Student: How does a nanobody grip a surface where aromatic and aliphatic side chains lie among charged ones, across helices and loops? That is the problem at this site on the transcriptional regulatory protein BasR from Enterobacteriaceae.

The target sequence is: MIRRYQGHSDNLLSDGDLTLNLQTQQVLQQSRPVEVTPKEFALLTRLIMRTGQTVHRETLQQDIYSWQDDPGSNTLEVHIHNLRRKLGRDRIKTVRGVGYRLESQK

The starting nanobody is: QVQLVESGGGLVQAGGSLRLSCAASGFTLSKLKMAWFRRAPGKEREFVAAINWAGVITFYTDSVKGRFTISRDHAKNTVSLQMNSLRPEDTAVYYCAATTLPSRKLTVESFNYWGQGTRVTVSA

The predicted pose of the binder on its target:
Amino acid sequence: MIRRYQGHSDNLLSDGDLTLNLQTQQVLQQSRPVEVTPKEFALLTRLIMRTGQTVHRETLQQDIYSWQDDPGSNTLEVHIHNLRRKLGRDRIKTVRGVGYRLESQK
Amino acid sequence: QVQLVESGGGLVQAGGSLRLSCAASGFTLSKLKMAWFRRAPGKEREFVAAINWAGVITFYTDSVKGRFTISRDHAKNTVSLQMNSLRPEDTAVYYCAATTLPSRKLTVESFNYWGQGTRVTVSA
């Protein structure tokens, strides 16, 4: 697996109009900044790396586990809901009984 | 198998800085959580800092907060520990650790891959 990182600032993942910068942790959609929390960024990173593939719920839960605080009120479903509100409802699909998938945009 | 190799240890005066690096090699594991532990002379290994696989969720032991920063580079498959304002009590062998296990604990038993360690000595 070779990622094409030509300089320190080029850690980019993209699908259609959605771009994640892994170095700066910025998210752009349609060239506009989208404000995300660290947990939302972690989820989106996993989903975009696996675009078009279902990511199991357990994997996503492990991706957002925080050692600092875990009050139980910030479930995976809450973070997915927030991402859908920010990116559009059709970008992330629920695969019932399995997990979630980022839909490819061309 | 995942292999972990630490570098960047050495001798530094109190108040100084060091940057440790941990290179991971072998198969790329999409669920790796990574951490730094340290073992001071005559003591057991203790947790220092952890970072999730995406590189955005971090946790630090209280004695290093504000002085140490853990970071991760997915492209280089590395984790770094920037250590500022070093104190003699930071003297230890520093170990890079990783796990594929689902455990949420930050104990030695929760990590199943370990580097050989790099020695940091902080002189008064």
């Amino acid at each position: 697996m070779i990622r094409r990182y030509q300089g320190h600032s080029d850690n980019l993942l993209s699908d259609g109009d959605l771009t994640l910068n892994l170095q700066t942790q910025q998210v752009l959609q349609q060239s506009r900044p989208v404000e995300v929390t660290p947990k939302e960024f972690a989820l989106l990173t996993r989903l975009i790396m696996r675009t078009g593939q279902t990511v199991h719920r357990e994997t996503l839960q492990q991706d957002i586990y925080s050692w600092q605080d875990d009050p139980g009120s910030n479930t995976l479903e809450v973070h997915i809901h927030n991402l859908r509100r920010k990116l559009g409802r059709d970008r992330i699909k629920t695969v019932r009984g399995v997990g979630y998938r980022l839909e490819s945009q061309k | 198998q995942v292999q972990l190799v630490e570098s960047g240890g050495g001798l530094v005066q109190a108040g100084g800085s060091l940057r440790l690096s941990c290179a991971a090699s072998g198969f790329t594991l999409s669920k790796l959580k990574m951490a730094w532990f340290r073992r001071a002379p005559g003591k057991e290994r203790e947790f220092v800092a952890a970072i999730n696989w995406a590189g955005v969720i971090t946790f630090y032991t209280d004695s290093v907060k504000g002085r140490f920063t853990i970071s991760r580079d997915h492209a280089k498959n590395t984790v770094s520990l920037q250590m500022n304002s070093l104190r003699p009590e930071d003297t230890a062998v520093y170990y890079c650790a990783a796990t594929t296990l689902p455990s949420r604990k930050l104990t030695v038993e929760s990590f199943n891959y370990w580097g050989q360690g790099t020695r940091v000595t902080v002189s008064a």

Tutor: The structures and binding effects, however plausible, are computed rather than measured. Numbering runs sequentially along each chain, with no antibody scheme.

Student: In the binder's CDR2, Ile57 rests against target Ile64, Ser66 and Trp67. Does I57W at least match the start?

Tutor: No, its predicted binding falls short. No reliable pose emerges, though tryptophan may be too bulky here.

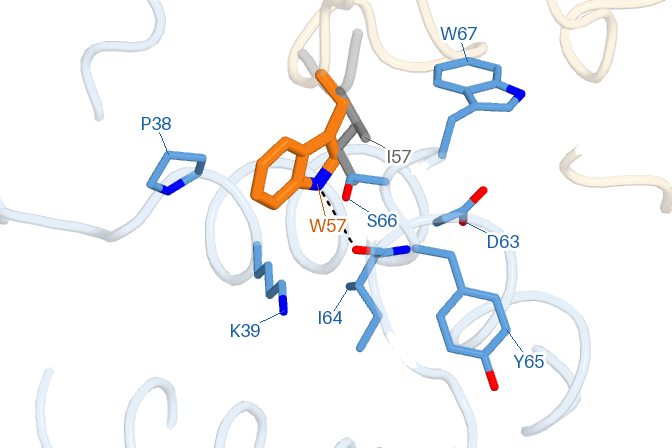
I57W near target Ile64 and Trp67, with the old side chain gray, the new one orange and target residues blue. Only one of the repeated predictions is pictured each time, with dashes for its possible hydrogen bonds; the text follows the consensus of the predictions, so the two can differ.

Student: Does I57V, at that same spot, weaken the interaction?

Tutor: Yes, the modelled interaction weakens. The pose is uncertain, but valine, one carbon smaller, probably covers less surface.

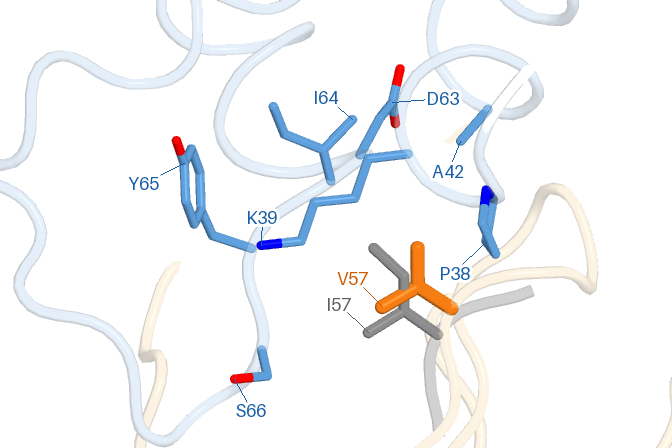
I57V near target Ile64 and Ser66.

Student: Binder Gly55 hydrogen-bonds through its backbone to target Gln25, Phe59 touches target Trp67 and Gln68, and Leu106 also meets Trp67. Is the G55D, F59W, L106I mutant stronger or weaker?

Tutor: Weaker, by prediction. With three substitutions and no dependable structure, none can be singled out.

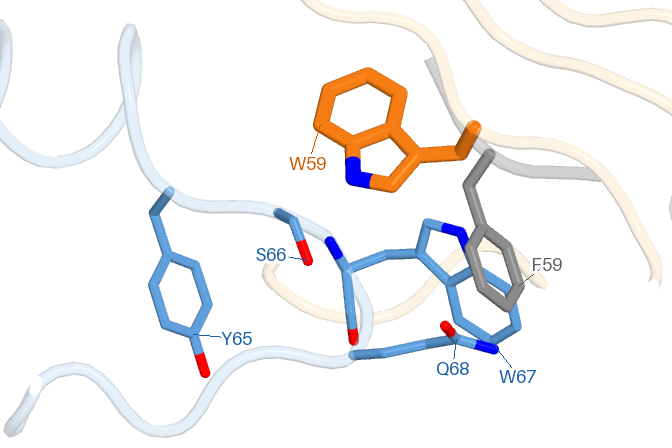
F59W near target Trp67 and Gln68.

Student: Binder Asn52 hydrogen-bonds to target Asp63's backbone, Val56 contacts target Gln25, Pro38, Phe41 and Ala42, and CDR3's Arg104 lies against target Tyr65. Do N52M, V56R and R104Y together reduce affinity?

Tutor: Yes, computed affinity decreases, and the pose is unresolved. Losing a hydrogen-bonding amide or putting charge on a largely nonpolar patch could contribute.

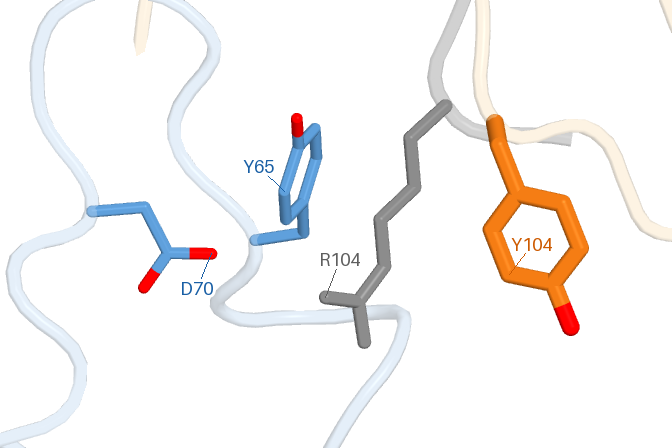
R104Y, laid onto the earlier design's pose, near target Tyr65 and Asp70.

Student: Take V56E alone, facing that same patch. Does binding drop?

Tutor: Yes, predicted binding drops. The new contacts are uncertain, but burying a carboxylate against proline and phenylalanine would probably be costly.

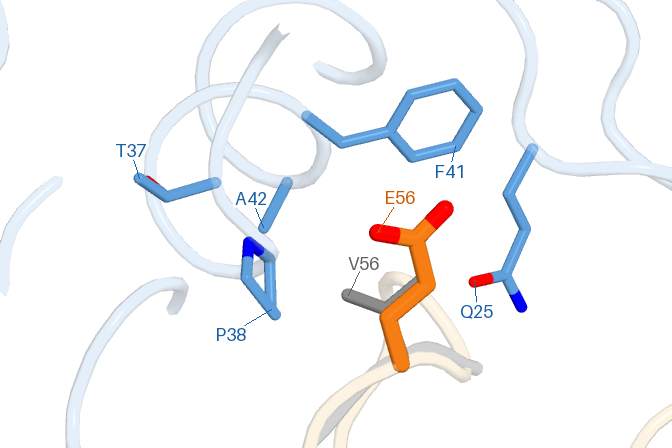
V56E, laid onto the earlier design's pose, near target Pro38 and Phe41.

Student: N52T replaces the binder asparagine bonded to target Asp63. Is it at least as good as the start?

Tutor: No, it is expected to bind less well. There is no trustworthy pose, but threonine may be too short for that bond.

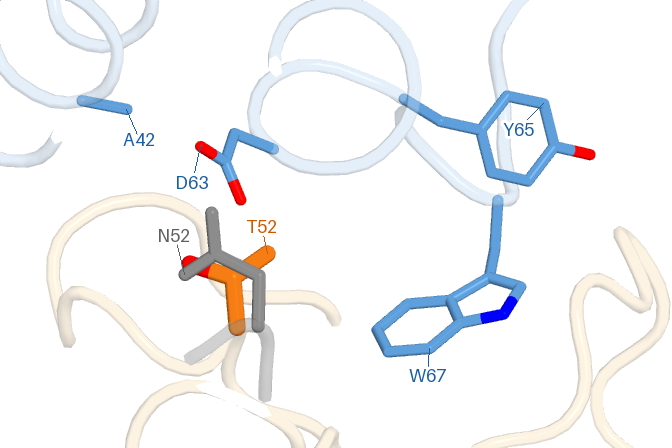
N52T near target Asp63 and Trp67.

Student: I57F changes the isoleucine beside target Ile64, Ser66 and Trp67. Does the interaction weaken?

Tutor: No, the modelled interaction tightens greatly, making this the best design so far. Phe57 keeps those partners and adds target Pro38, Lys39 and Tyr65. Binder Asn52 gains contact with target Trp67, although binder Trp53 and Gly55 lose their hydrogen bonds and Phe59 leaves target Gln68. A single ring seems to fill a space that isoleucine and valine underfill and tryptophan overfills.

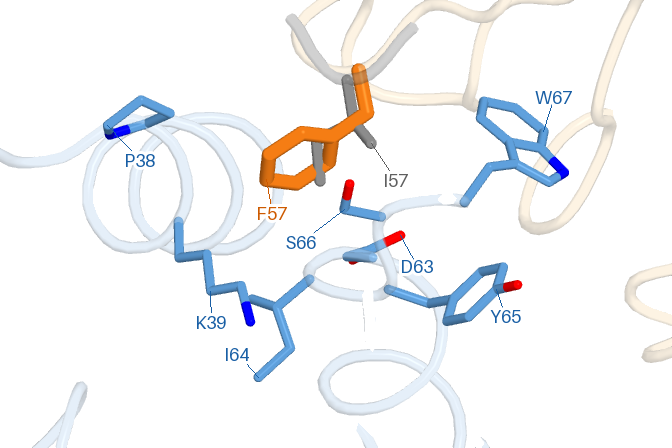
I57F near target Pro38, Lys39, Ile64 and Trp67.

Student: Building on I57F, is L106I, where CDR3 meets target Trp67, stronger or weaker?

Tutor: Weaker, the prediction says. Isoleucine still touches Trp67, so the contacts leave this unexplained.

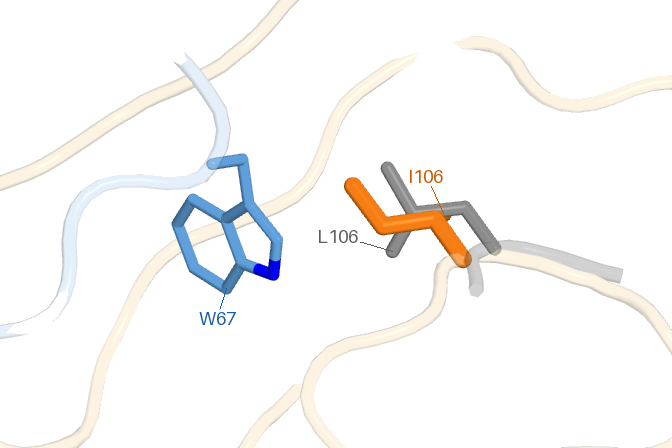
L106I beside target Trp67.

Student: Binder Trp53, in CDR2, lies against target Thr45, Arg46 and Met49. Does W53F reduce affinity?

Tutor: No, predicted affinity increases, and W53F is kept. Phe53 contacts target Ala42, Thr45, Arg46 and Asp63. Binder Phe59 regains target Gln68, and binder Ala75's backbone bonds to target Asn11, while binder Ser30 and Asn52 lose hydrogen bonds. The smaller ring may settle more easily against the helix.

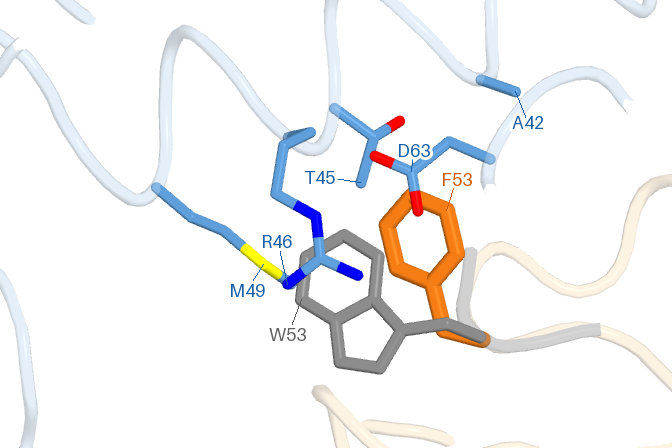
W53F near target Ala42, Thr45, Arg46 and Met49.

Student: Binder Val56 now touches target Gln25, Pro38 and Phe41. Does binding drop with V56I?

Tutor: Yes, computed binding drops. Isoleucine adds target Ala42, but binder Phe53 loses that residue and Phe57 loses target Tyr65. The extra carbon may crowd the neighboring rings.

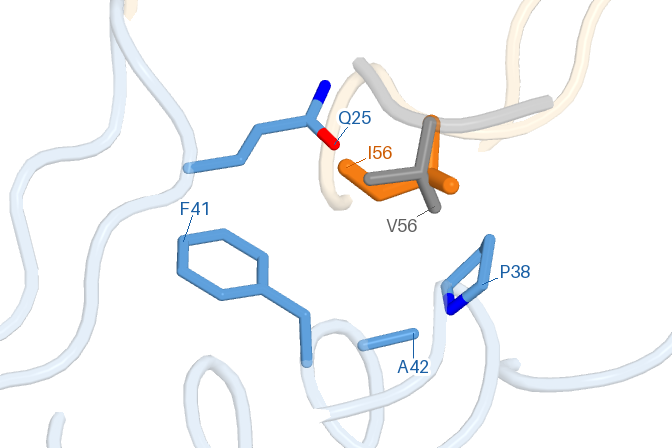
V56I near target Gln25, Pro38, Phe41 and Ala42.

Student: Binder Ile51, in CDR2, only grazes target Trp67. Does I51L at least equal the best design so far?

Tutor: No, predicted binding falls short. Leucine also just brushes Trp67. Binder Asn52 recovers its bond to target Asp63, but the binder's Phe53 and Phe57 again lose target Ala42 and Tyr65, perhaps because the loop shifts.

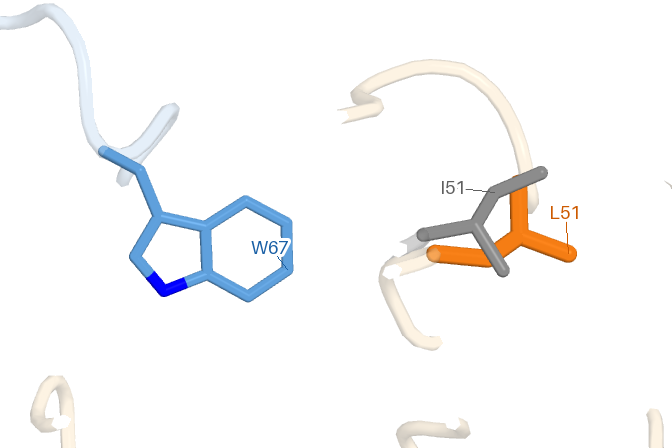
I51L near target Trp67.

Student: Binder Glu109, in CDR3, has no lasting contact with the target. Does E109S weaken the interaction?

Tutor: No, the modelled interaction is essentially unaffected. Serine finds no partner either, which probably explains it. The substitution is not kept.

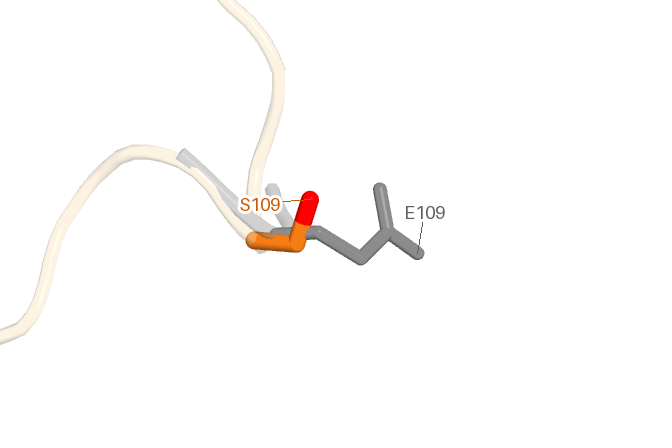
E109S, with no target residue close enough to draw.

Student: Binder Gly26 and Thr28, in CDR1, lack steady partners, while Val56 meets target Gln25, Pro38 and Phe41. Is the G26F, T28Y, V56T mutant stronger or weaker?

Tutor: Neither; predicted binding is about equivalent, and none of these is carried forward. Phe26 makes no stable contact, Tyr28 skims target Arg3, and Thr56 keeps Gln25 and Phe41 but loses Pro38. Threonine's valine-like shape may be tolerated, though the effects could offset each other.

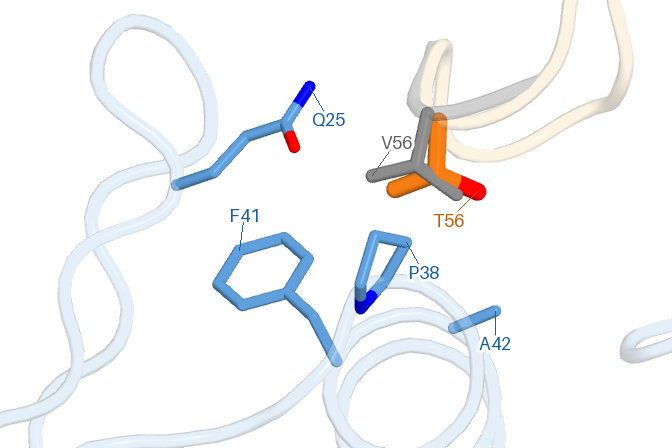
V56T near target Gln25, Pro38 and Phe41.

Student: Binder Ala50 touches target Trp67, Gly55's backbone can bond to target Gln25, and Arg104 meets target Tyr65. Do A50V, G55N and R104I together reduce affinity?

Tutor: Yes, computed affinity decreases sharply, and no convincing pose remains. Crowding Trp67, losing glycine's backbone freedom or removing arginine's long reach could each be responsible.

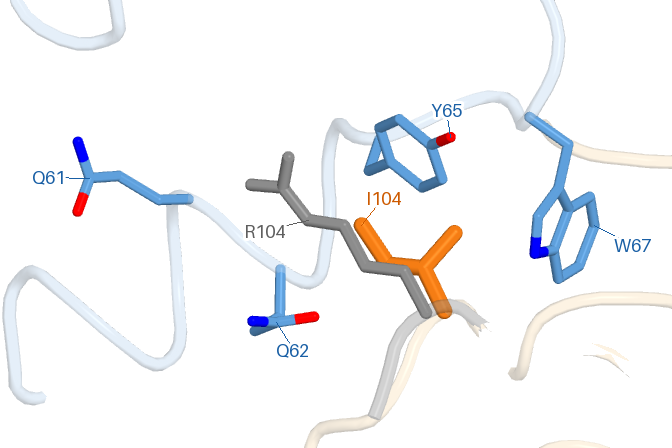
R104I, laid onto the earlier design's pose, near target Tyr65 and Trp67.

Student: Consider G26F, K31Q and F57Y. Binder Gly26 has no steady partner, Lys31 sits near the similarly charged target Arg50, and Phe57 contacts target Pro38, Lys39 and Ile64 through Trp67. Does binding drop?

Tutor: No, predicted binding climbs, and all three enter the best design so far. Phe26 still lacks a partner, Gln31's backbone bonds to target Arg46, and Tyr57 keeps the ring's contacts except Tyr65. Binder Leu29 now rests on target Arg50 and bonds through its backbone to both arginines. Meanwhile, binder Phe53 loses target Ala42 and Asp63, and Val56 loses target Pro38. Relieving charge repulsion plausibly lets CDR1 approach, but no mutant isolates K31Q.

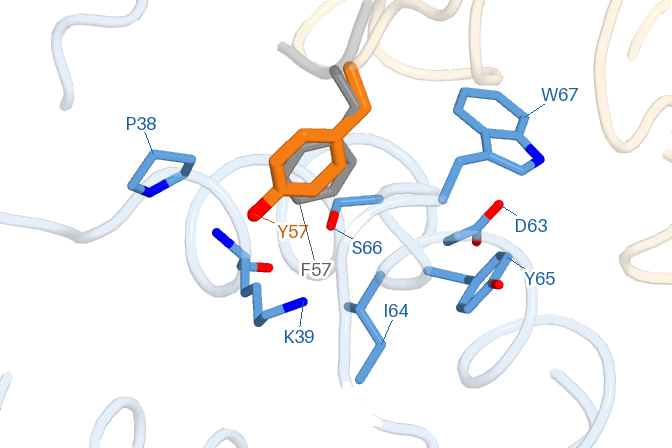
F57Y near target Pro38, Lys39, Ile64 and Trp67.

Student: L29F changes that CDR1 leucine engaging target Arg46 and Arg50. Does it at least match the best design so far?

Tutor: No, its expected binding falls far short. Phe29 holds no lasting contact. Binder Leu32 loses target Thr59 and Gln62, and Asn52 loses a bond to target Asp63, despite new contacts from binder Ser30, Gln31 and Phe53. The larger side chain may rearrange CDR1.

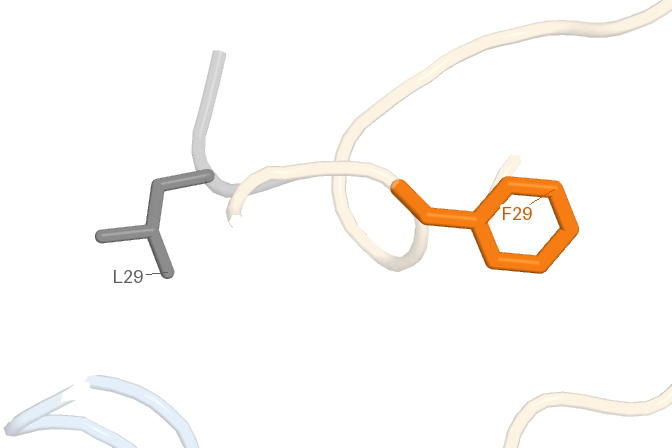
L29F, with the old binder laid onto the new pose and no target residue close enough to draw.

Student: Binder Ser103, in CDR3, lightly brushes target Gln62. Does S103L weaken the interaction?

Tutor: Yes, the modelled interaction weakens greatly. Leu103 reaches target Trp67 and binder Val56 regains target Pro38, but binder Leu29 loses its hold on both target arginines. The added bulk may tilt CDR1 away.

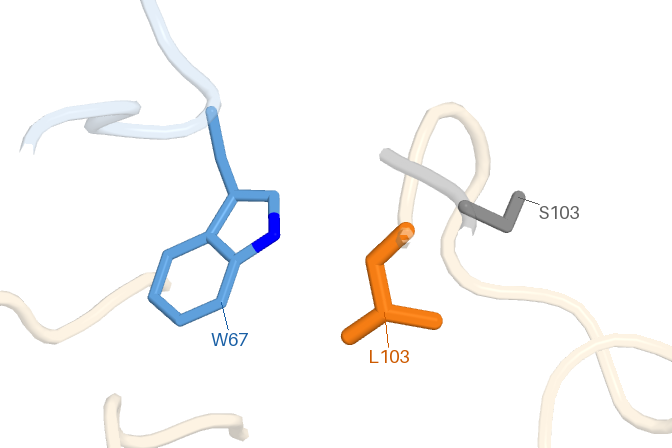
S103L near target Trp67, with the old binder laid onto the new pose.

Student: Which design is best overall?

Tutor: The one carrying G26F, K31Q, W53F and I57Y, reached through I57F. It is predicted to bind far better than the start, with a confidently modelled interface.

Its sequence is: QVQLVESGGGLVQAGGSLRLSCAASFFTLSQLKMAWFRRAPGKEREFVAAINFAGVYTFYTDSVKGRFTISRDHAKNTVSLQMNSLRPEDTAVYYCAATTLPSRKLTVESFNYWGQGTRVTVSA

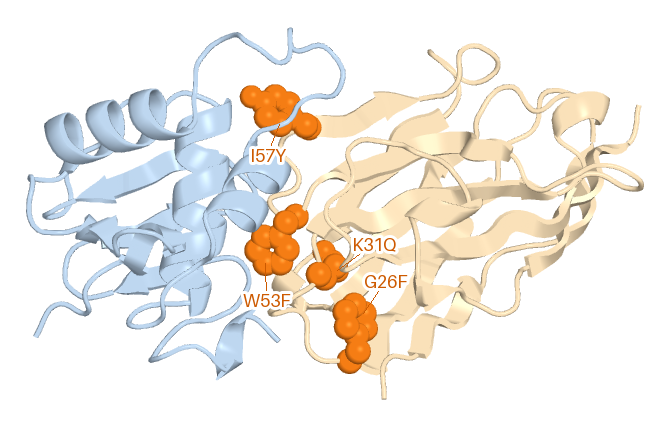
The final complex, with the target pale blue, the binder pale orange and side chains that differ from the start as orange spheres.

Student: What does this target want from a binder?

Tutor: The predictions favor a closely fitted CDR2. Binder position 57 suits a single aromatic ring, phenylalanine or tyrosine, among target Pro38, Lys39, Ile64 and Trp67. Position 53 prefers phenylalanine to tryptophan against the target helix, 56 suits a small, uncharged branched residue such as valine, and 52 favors asparagine near target Asp63's backbone.

Around that core, they favor binder Leu29 and an uncharged residue at 31, offering backbone hydrogen bonds to target Arg46 and Arg50. Binder Ala50, Phe59 and Leu106 gather around target Trp67, with binder Arg104 against target Tyr65. They disfavor tryptophan or valine at 57, charge or extra bulk at 56, leucine at 51 or 103, isoleucine at 106 and phenylalanine at 29. An added hydrophobic contact can cost more than it gains if it displaces the rest of the interface.